Substitutions in an antibody Fv against a bacterial S4 domain protein

The target was a bacterial RNA-binding S4 domain-containing protein, with this sequence: MLELKIKDDFIKLGQAMKLADLVDSGVDAKLVIQDGQVSVNGEAEYQRGKKLRDGDIFEFDGTQVKVVSREA

The binder was an antibody Fv, which began as: VH: EVQLVESGGGLVQPGGSLKLSCAASGFTFSSYIMNWVRQAPGKGLEWVARIKTKADNYDTYYADSVKDRFTISRDDSKNTAYLQMNNLKTEDTAVYYCARRDSDEPFYFDYWGQGTLVTVSS VL: QTVVTQEPSLTVSPGGTVTLTCGSSTGAIGSPILANWVQQKPGQAPRGLIGSGKYRVSGTPARFSGSLLGGKAALTLSGVQPEDEAEYYCLLYRRGAYVFGGGTKLTVL

Co-folded model of the target and the binder:
């Protein structure tokens, strides 16, 4: 399981997917999310603006990524 | 008219270096992800490297076959992408194409250059 | 390591219909969105053909269509013309890397 470290309290799903290299661009993220190919915490997510926080897990194309806060 | 023109190919000995250029015109270069793709004589296409835009911090990625030997870069003020190739091997012999990707469109490589030949031979 | 598999060659008569497929070693392709198609005619540079499984690049004839077929990306040519004789590459994105298939040589006889 990969980890995505974030500086803020949350990251939006579309940006998280791009930053984790699951997609190459924002338009790719939009299309695969709207097609129902992405899950958050085991459930299909259709909103690329979904806020992900510390401990959330998203999955696409057989790759799971855990969001991890950098805050002390 | 969209144009991509590769240059800098030639004959080089194993272990040598070359720097390729991809000069772009007819579009807003700084808004496009730039890629290098190569084709060995009589063989298929092999992706080599990409460099993202300023908005994505010029993030780079490389095929395992060239990692640590090749460096992709860009100069948006010159509308040019580059491929620095070090420690060249005979298996790097290929025509090298540059290709663009619009990050706002649902396709990867709409326009390609005509390619520049790199021959690595003793 | 992702391997992208295509038919090595296919033959079709002018006016006929042919479907090229693109499979991934990592399993069924659930969405064609990360699949793209590139055409290369003999002695020419490649050109983009279909993006995200179905979106035609500007200048792509309407006889080319992209779809998902049985867990593979598919490129269908309906009403094939002699100028469609070319090599067709599938291209998949996987975790930062682009992976080309081996290409399908389409012969129009």
């Amino acid at each position: 399981m990969l980890e995505l470290k974030i500086k803020d309290d949350f990251i939006k799903l579309g940006q998280a997917m791009k930053l984790a290299d699951l997609v190459d661009s924002g338009v790719d993220a939009k299309l695969v999310i709207q097609d129902g190919q992405v899950s958050v915490n085991g459930e299909a997510e259709y909103q690329r603006g979904k806020k992900l926080r510390d401990g959330d897990i998203f999955e696409f194309d057989g790759t799971q990524v855990k969001v991890v806060s950098r805050e002390a | 008219e969209v144009q991509l023109v590769e240059s800098g190919g030639g004959l080089v000995q194993p272990g040598g270096s070359l720097k390729l250029s991809c000069a772009a015109s007819g579009f807003t270069f700084s808004s496009y992800i730039m890629n290098w793709v190569r084709q060995a004589p009589g063989k298929g296409l092999e992706w080599v490297a990409r460099i993202k835009t300023k908005a994505d911090n010029y993030d780079t990625y490389y095929a395992d076959s060239v990692k640590d030997r090749f460096t992709i870069s860009r100069d948006d003020s010159k509308n040019t992408a580059y491929l620095q190739m070090n420690n060249l091997k005979t298996e790097d012999t290929a025509v090298y194409y540059c290709a663009r990707r619009d990050s706002d469109e649902p396709f990867y490589f709409d326009y390609w250059g005509q390619g520049t030949l790199v021959t690595v031979s003793s | 390591q992702t391997v992208v598999t295509q038919e090595p060659s296919l033959t079709v008569s002018p006016g006929g219909t042919v479907t090229l497929t693109c499979g991934s070693s990592t399993g069924a392709i659930g969405s064609p969105i990360l699949a793209n198609w590139v055409q290369q005619k003999p002695g020419q540079a490649p050109r983009g053909l279909i993006g995200s499984g179905k979106y035609r690049v500007s200048g792509t004839p309407a006889r080319f269509s992209g779809s998902l077929l049985g867990g593979k990306a598919a490129l269908t040519l309906s009403g094939v013309q002699p100028e469609d004789e070319a090599e067709y590459y599938c291209l998949l994105y996987r975790r930062g890397a682009y992976v080309f298939g081996g290409g399908t040589k389409l012969t129009v006889l």

The target site was largely acidic. Asp21, Asp24 and Asp61 lay in loops, while helices presented Asp28 and Asp35, the basic Lys18 and the hydrophobic Leu31 and Val32. Binder residues are marked VH or VL and numbered sequentially along each chain; unmarked residues belong to the target. All structures and binding outcomes described here were predicted by computer, and none was measured experimentally.

Round 1 paired VL p.Leu34Arg in CDR-L1 with VL p.Arg94Ser in CDR-L3, and predicted binding was weaker than for the starting design. The new arginine took over the salt bridge to target Asp61 from VL Arg94, but the leucine's packing against Asp28 and Phe60 was lost. Relocating the charge was apparently a poor trade, though neither substitution was tested alone.

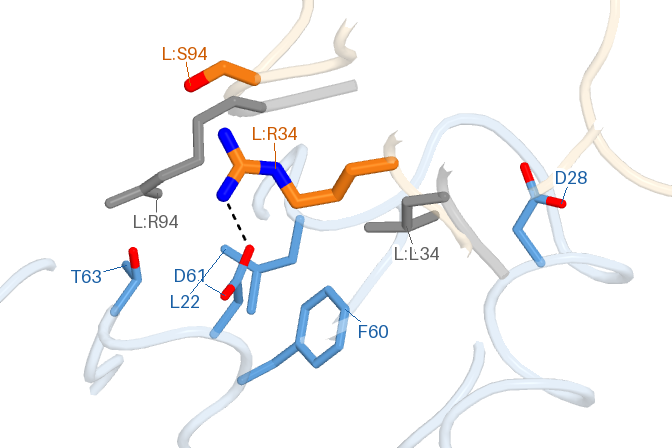
VL p.Leu34Arg and VL p.Arg94Ser near target Asp28, Phe60 and Asp61, with old side chains gray, new ones orange and target residues blue. Each close-up shows one of several predicted models, with close polar atoms joined by dashes; some don't hold up in repeat predictions, and the text doesn't count them.

In round 2, VH p.Asp56Tyr in CDR-H2 and VH p.Ser103Arg in CDR-H3 together scored far below the starting design. The aspartate had formed a salt bridge with target Lys18, and the serine's backbone had hydrogen-bonded to Ser25. Neither new residue could be placed reliably, so loss of the charge pair was only a possible explanation.

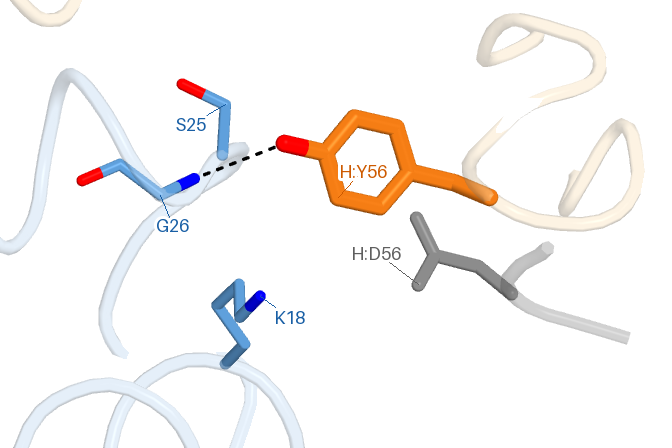
VH p.Asp56Tyr with target Lys18, Ser25 and Gly26.

Round 3 tried VL p.Gly96Arg in CDR-L3 and left predicted binding essentially unchanged. Where glycine had only grazed target Asp21, arginine lay against it and formed a salt bridge. The cost of desolvating and ordering a long side chain may have cancelled that gain.

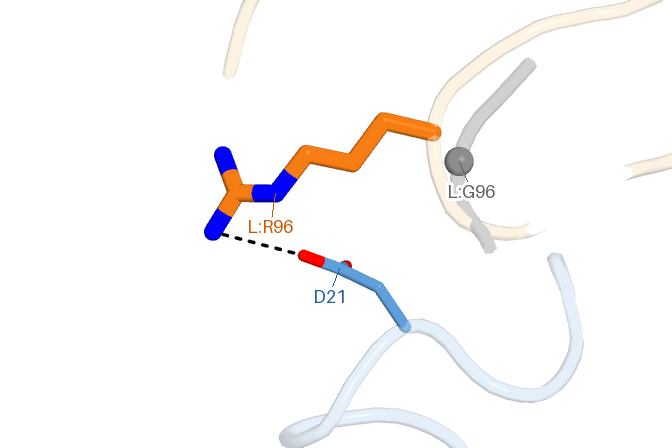
VL p.Gly96Arg with target Asp21.

With VL p.Gly30Arg in CDR-L1, round 4 improved predicted binding and became the running best. Both residues merely brushed target Gln37, so local contacts did not explain the result. Elsewhere, framework residue VH Tyr61 gained a hydrogen bond and packing with Asp21. Longer-range attraction to the acidic site may also have contributed.

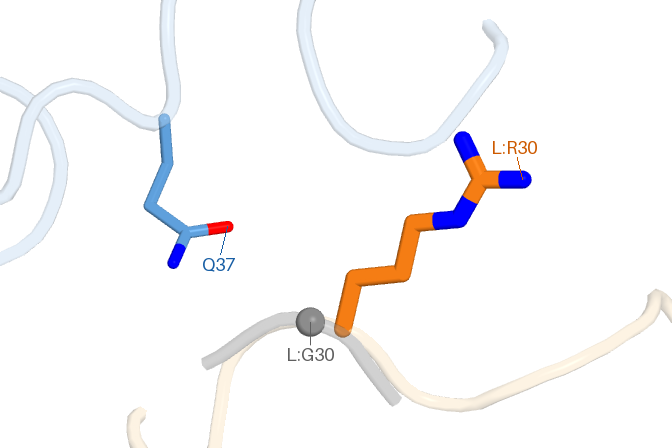
VL p.Gly30Arg with target Gln37.

Round 5 combined VL p.Ser31His in CDR-L1 with VL p.Tyr93Asn in CDR-L3, and predicted binding was much weaker. Histidine kept the serine's contacts with target Gln37 and Phe60 and added Val32. The tyrosine had lain along a target loop, hydrogen-bonding to the backbone of Asp21 and Val23, whereas asparagine reached only Asp24. VH Lys52 also left Asp24 for Asp21. Removing the ring seemed the likelier cause.

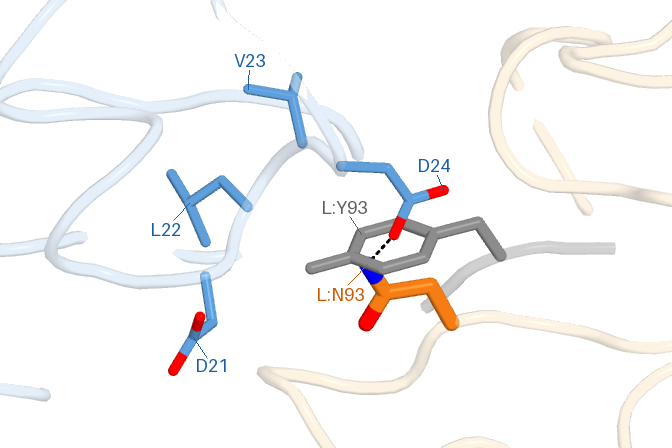
VL p.Tyr93Asn with the target loop from Asp21 to Asp24.

In round 6, VH p.Asp56Lys with VH p.Ser103Tyr heavily underperformed the running best in silico. The salt bridge to target Lys18 gave way to two neighboring positive charges, and VH Lys52 lost its hold on Asp24. Tyrosine, like serine, scarcely met Ser25 and Val27, which made repulsion the more plausible explanation.

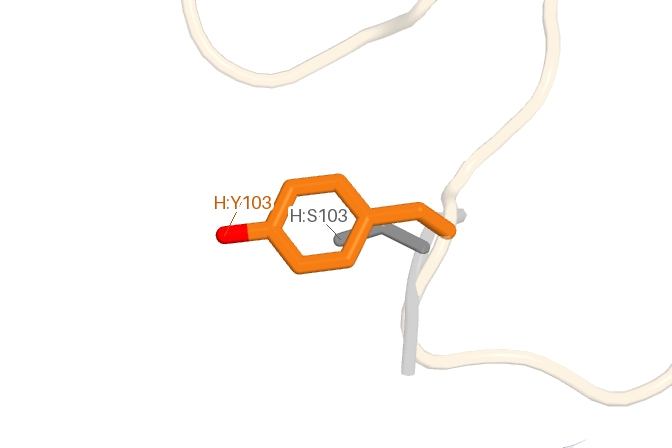
VH p.Ser103Tyr, with no target residue near enough to be drawn.

Round 7 returned to VL p.Gly96Arg, now alongside VL Arg30, and predicted binding was reduced. The salt bridge to target Asp21 formed again, but here it replaced a hydrogen bond between the backbones of the glycine and Asp21. VL Tyr93 and VL Arg94 also lost bonds to the backbone of Val23 and Asp61, respectively, suggesting that the larger residue unsettled CDR-L3.

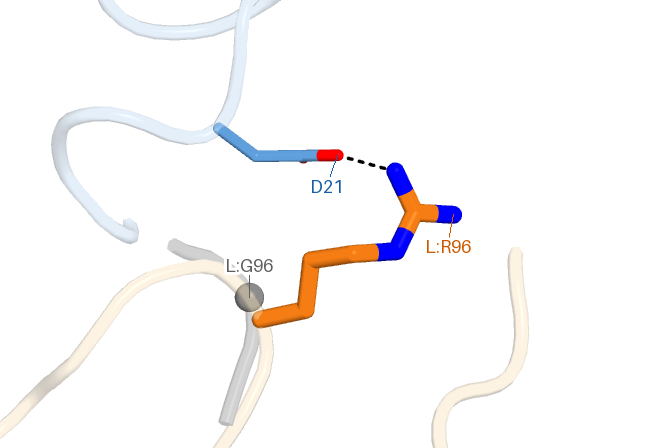
VL p.Gly96Arg beside target Asp21.

VH p.Ser103Glu, in round 8, scored level with the running best and was not retained. Both residues made only glancing contact with target Ser25 and Val27, consistent with a position at the rim of the interface.

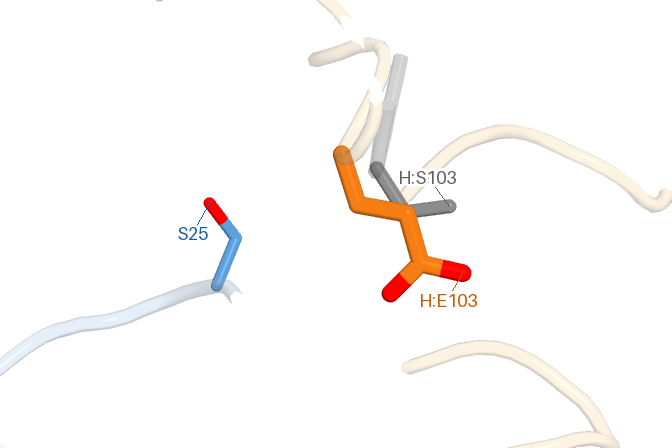
VH p.Ser103Glu with target Ser25.

Round 9 introduced VL p.Ile33Tyr in CDR-L1, with little change in predicted binding. Tyrosine preserved the packing against target Leu31 and Val32, extended to Asp35 and Gln37, and hydrogen-bonded to Asp35. The wider contact brought no evident advantage, and isoleucine stayed.

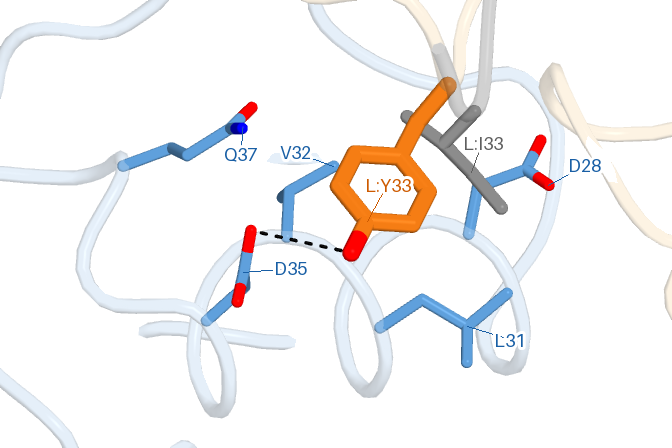
VL p.Ile33Tyr with target Leu31, Val32, Asp35 and Gln37.

In round 10, the CDR-L3 pair VL p.Arg95His and VL p.Gly96Tyr scored below the running best. Histidine settled against target Thr63, which arginine had only skimmed, and tyrosine rested on Asp21. However, the glycine's backbone bond to Asp21 disappeared, as did the bond from VL Arg94 to the Asp61 backbone. Those bonds may have been worth more than the added packing.

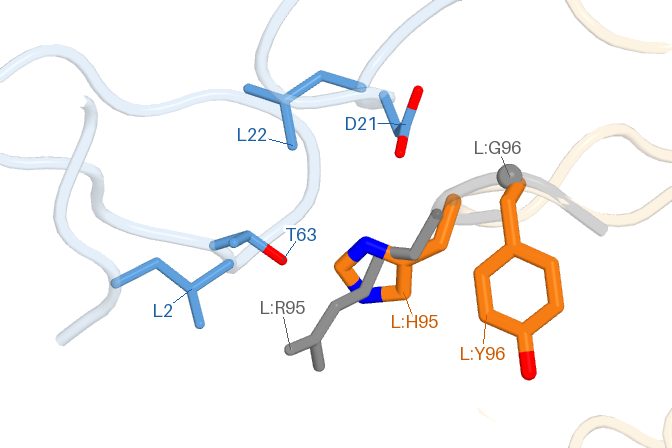
VL p.Arg95His and VL p.Gly96Tyr with target Leu2, Asp21, Leu22 and Thr63.

Round 11 tested VH p.Asp104Trp in CDR-H3, and predicted binding was weaker. Tryptophan engaged target Val27 no more than aspartate had, probably leaving its large ring exposed. VH Pro106 gained contact with Leu31 and VL Arg30 with Asp61, while VL Arg94 lost its bond to the Asp61 backbone.

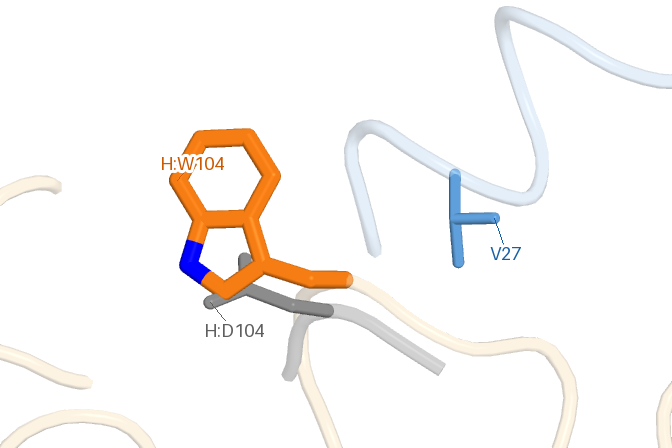
VH p.Asp104Trp with target Val27.

VL p.Arg30Ala, in round 12, sharply reduced predicted binding. Arginine had made only marginal contact with target Gln37, and alanine did likewise with Gln37 and Asp61, so contacts did not account for the drop. That arginine outscored both glycine and alanine suggested a role for its charge or its reach.

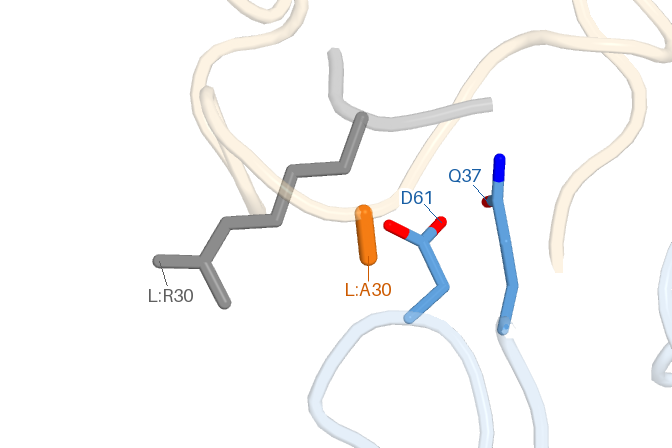
VL p.Arg30Ala with target Gln37 and Asp61.

Round 13 made VH p.Arg101Gln in CDR-H3, which scored far below the running best. Arginine had formed salt bridges with target Asp24 and Asp28 and a hydrogen bond with Ser25. Glutamine offered only a hydrogen bond to Asp24, and VL Arg94 also lost its bonds to Asp61. New contacts from VH Tyr108 and VL Arg30 apparently could not replace a positive charge set between carboxylates.

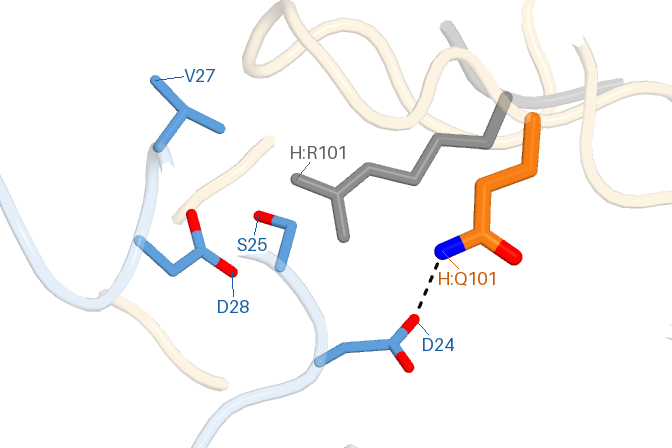
VH p.Arg101Gln with target Asp24, Ser25, Val27 and Asp28.

In round 14, VL p.Tyr93Phe with VL p.Arg95Gly underperformed in silico. Phenylalanine still lay along the target loop but, lacking a hydroxyl, could not bond to the backbone of Asp21 or Val23. Glycine gave up faint contacts with Leu2 and Thr63. The missing hydroxyl was a plausible cause, although a more flexible CDR-L3 could also have mattered.

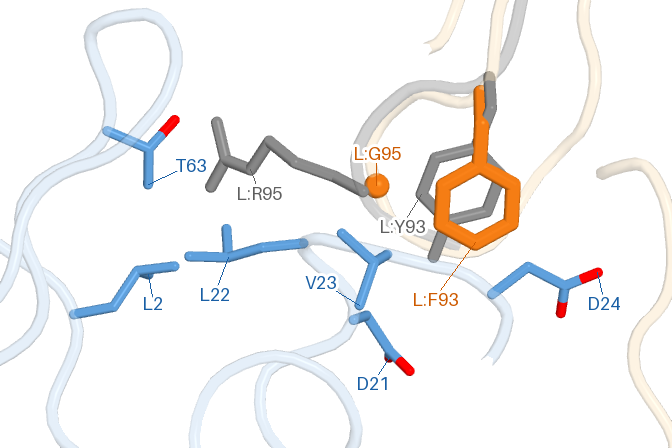
VL p.Tyr93Phe and VL p.Arg95Gly with target Leu2, Asp21 to Asp24, and Thr63.

Round 15 joined VL p.Ile29Val in CDR-L1 to VL p.Gly53Ala in CDR-L2; predicted binding was stronger, and this design became the running best. Neither original residue had consistently touched the target, and afterwards only valine did so, lightly, at Asp61. Nearby, VL Leu34 gained packing against Asp28 and Leu31, VL Ile33 moved from Leu31 and Val32 to Asp35, and VH Tyr108 lost a hydrogen bond to Asp28. The benefit was probably indirect and could not be assigned to either substitution.

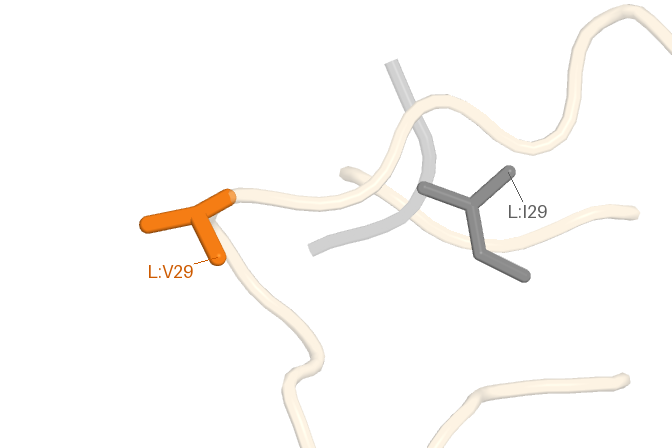
VL p.Ile29Val, with the earlier binder superimposed on the new pose and no target residue near enough to be drawn.

In round 16, VH p.Tyr32Ser in CDR-H1 together with VL p.Gly96Arg scored about the same as the running best, and neither was kept. The VH position made no lasting target contact with either side chain. Arginine again turned a slight touch on Asp21 into a salt bridge, without a net gain for the pair.

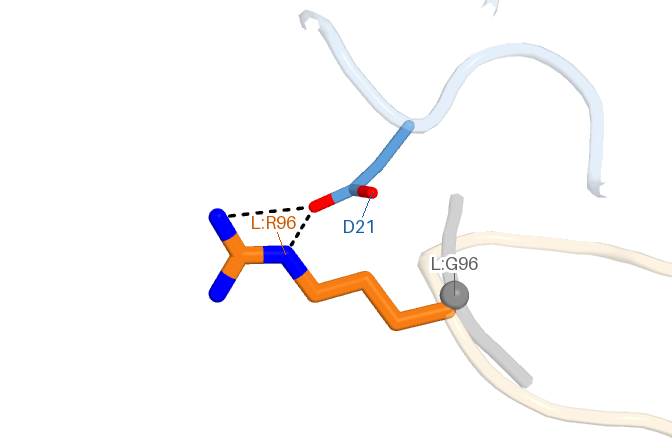
VL p.Gly96Arg next to target Asp21.

Round 17 repeated VH p.Ser103Glu on the running best, and predicted binding was effectively unchanged. A backbone hydrogen bond to target Ser25 was exchanged for a salt bridge with Lys18, apparently an even trade, and serine remained.

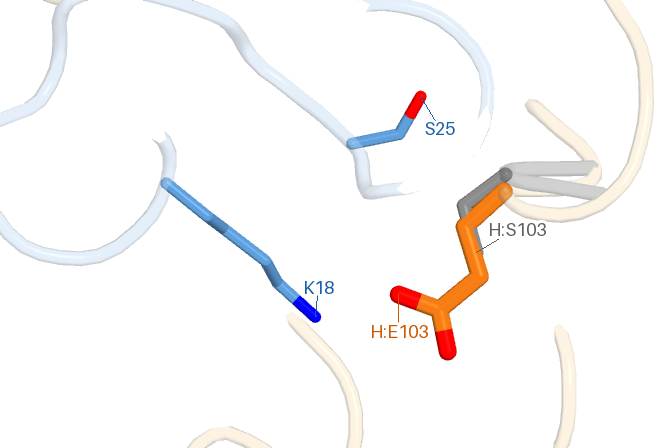
VH p.Ser103Glu with target Lys18 and Ser25.

The best design overall came from round 15 and carried VL p.Ile29Val, VL p.Gly30Arg and VL p.Gly53Ala. It scored far above the start, with an interface predicted at moderate confidence. Its sequence was: VH: EVQLVESGGGLVQPGGSLKLSCAASGFTFSSYIMNWVRQAPGKGLEWVARIKTKADNYDTYYADSVKDRFTISRDDSKNTAYLQMNNLKTEDTAVYYCARRDSDEPFYFDYWGQGTLVTVSS VL: QTVVTQEPSLTVSPGGTVTLTCGSSTGAVRSPILANWVQQKPGQAPRGLIGSAKYRVSGTPARFSGSLLGGKAALTLSGVQPEDEAEYYCLLYRRGAYVFGGGTKLTVL

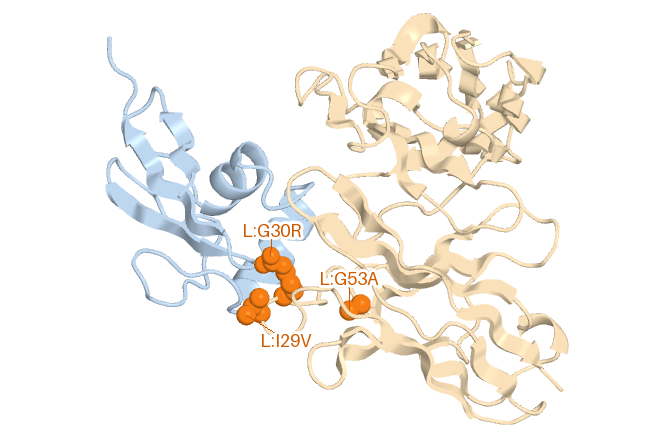
The final complex, with the target pale blue, the binder pale orange and side chains that differ from the start as orange spheres.

The predictions favored a binder that met this target's aspartates with well-placed positive charges: VH Arg50 and VH Lys52 at Asp24, VH Arg101 between Asp24 and Asp28, and VL Arg94 at Asp61. They also favored VL Arg30, which in the final model bonded to the Asp61 backbone, and appeared to prefer acidic VH Asp56 opposite Lys18. VL Tyr93, VL Tyr98 and VH Tyr61 supplied rings and hydrogen bonds along the loop from Asp21 to Asp24, while hydrophobic VL Ile33 and VL Leu34 covered the helix from Asp28 to Asp35.

The models disfavored designs that neutralized VH Arg101 or VL Arg30, set a positive charge against Lys18, stripped the ring or hydroxyl from VL Tyr93, or put tryptophan in place of VH Asp104, though some of that evidence came from paired substitutions. Extra salt bridges from VL position 96 or VH position 103 brought no predicted gain, and glycine and serine sufficed there.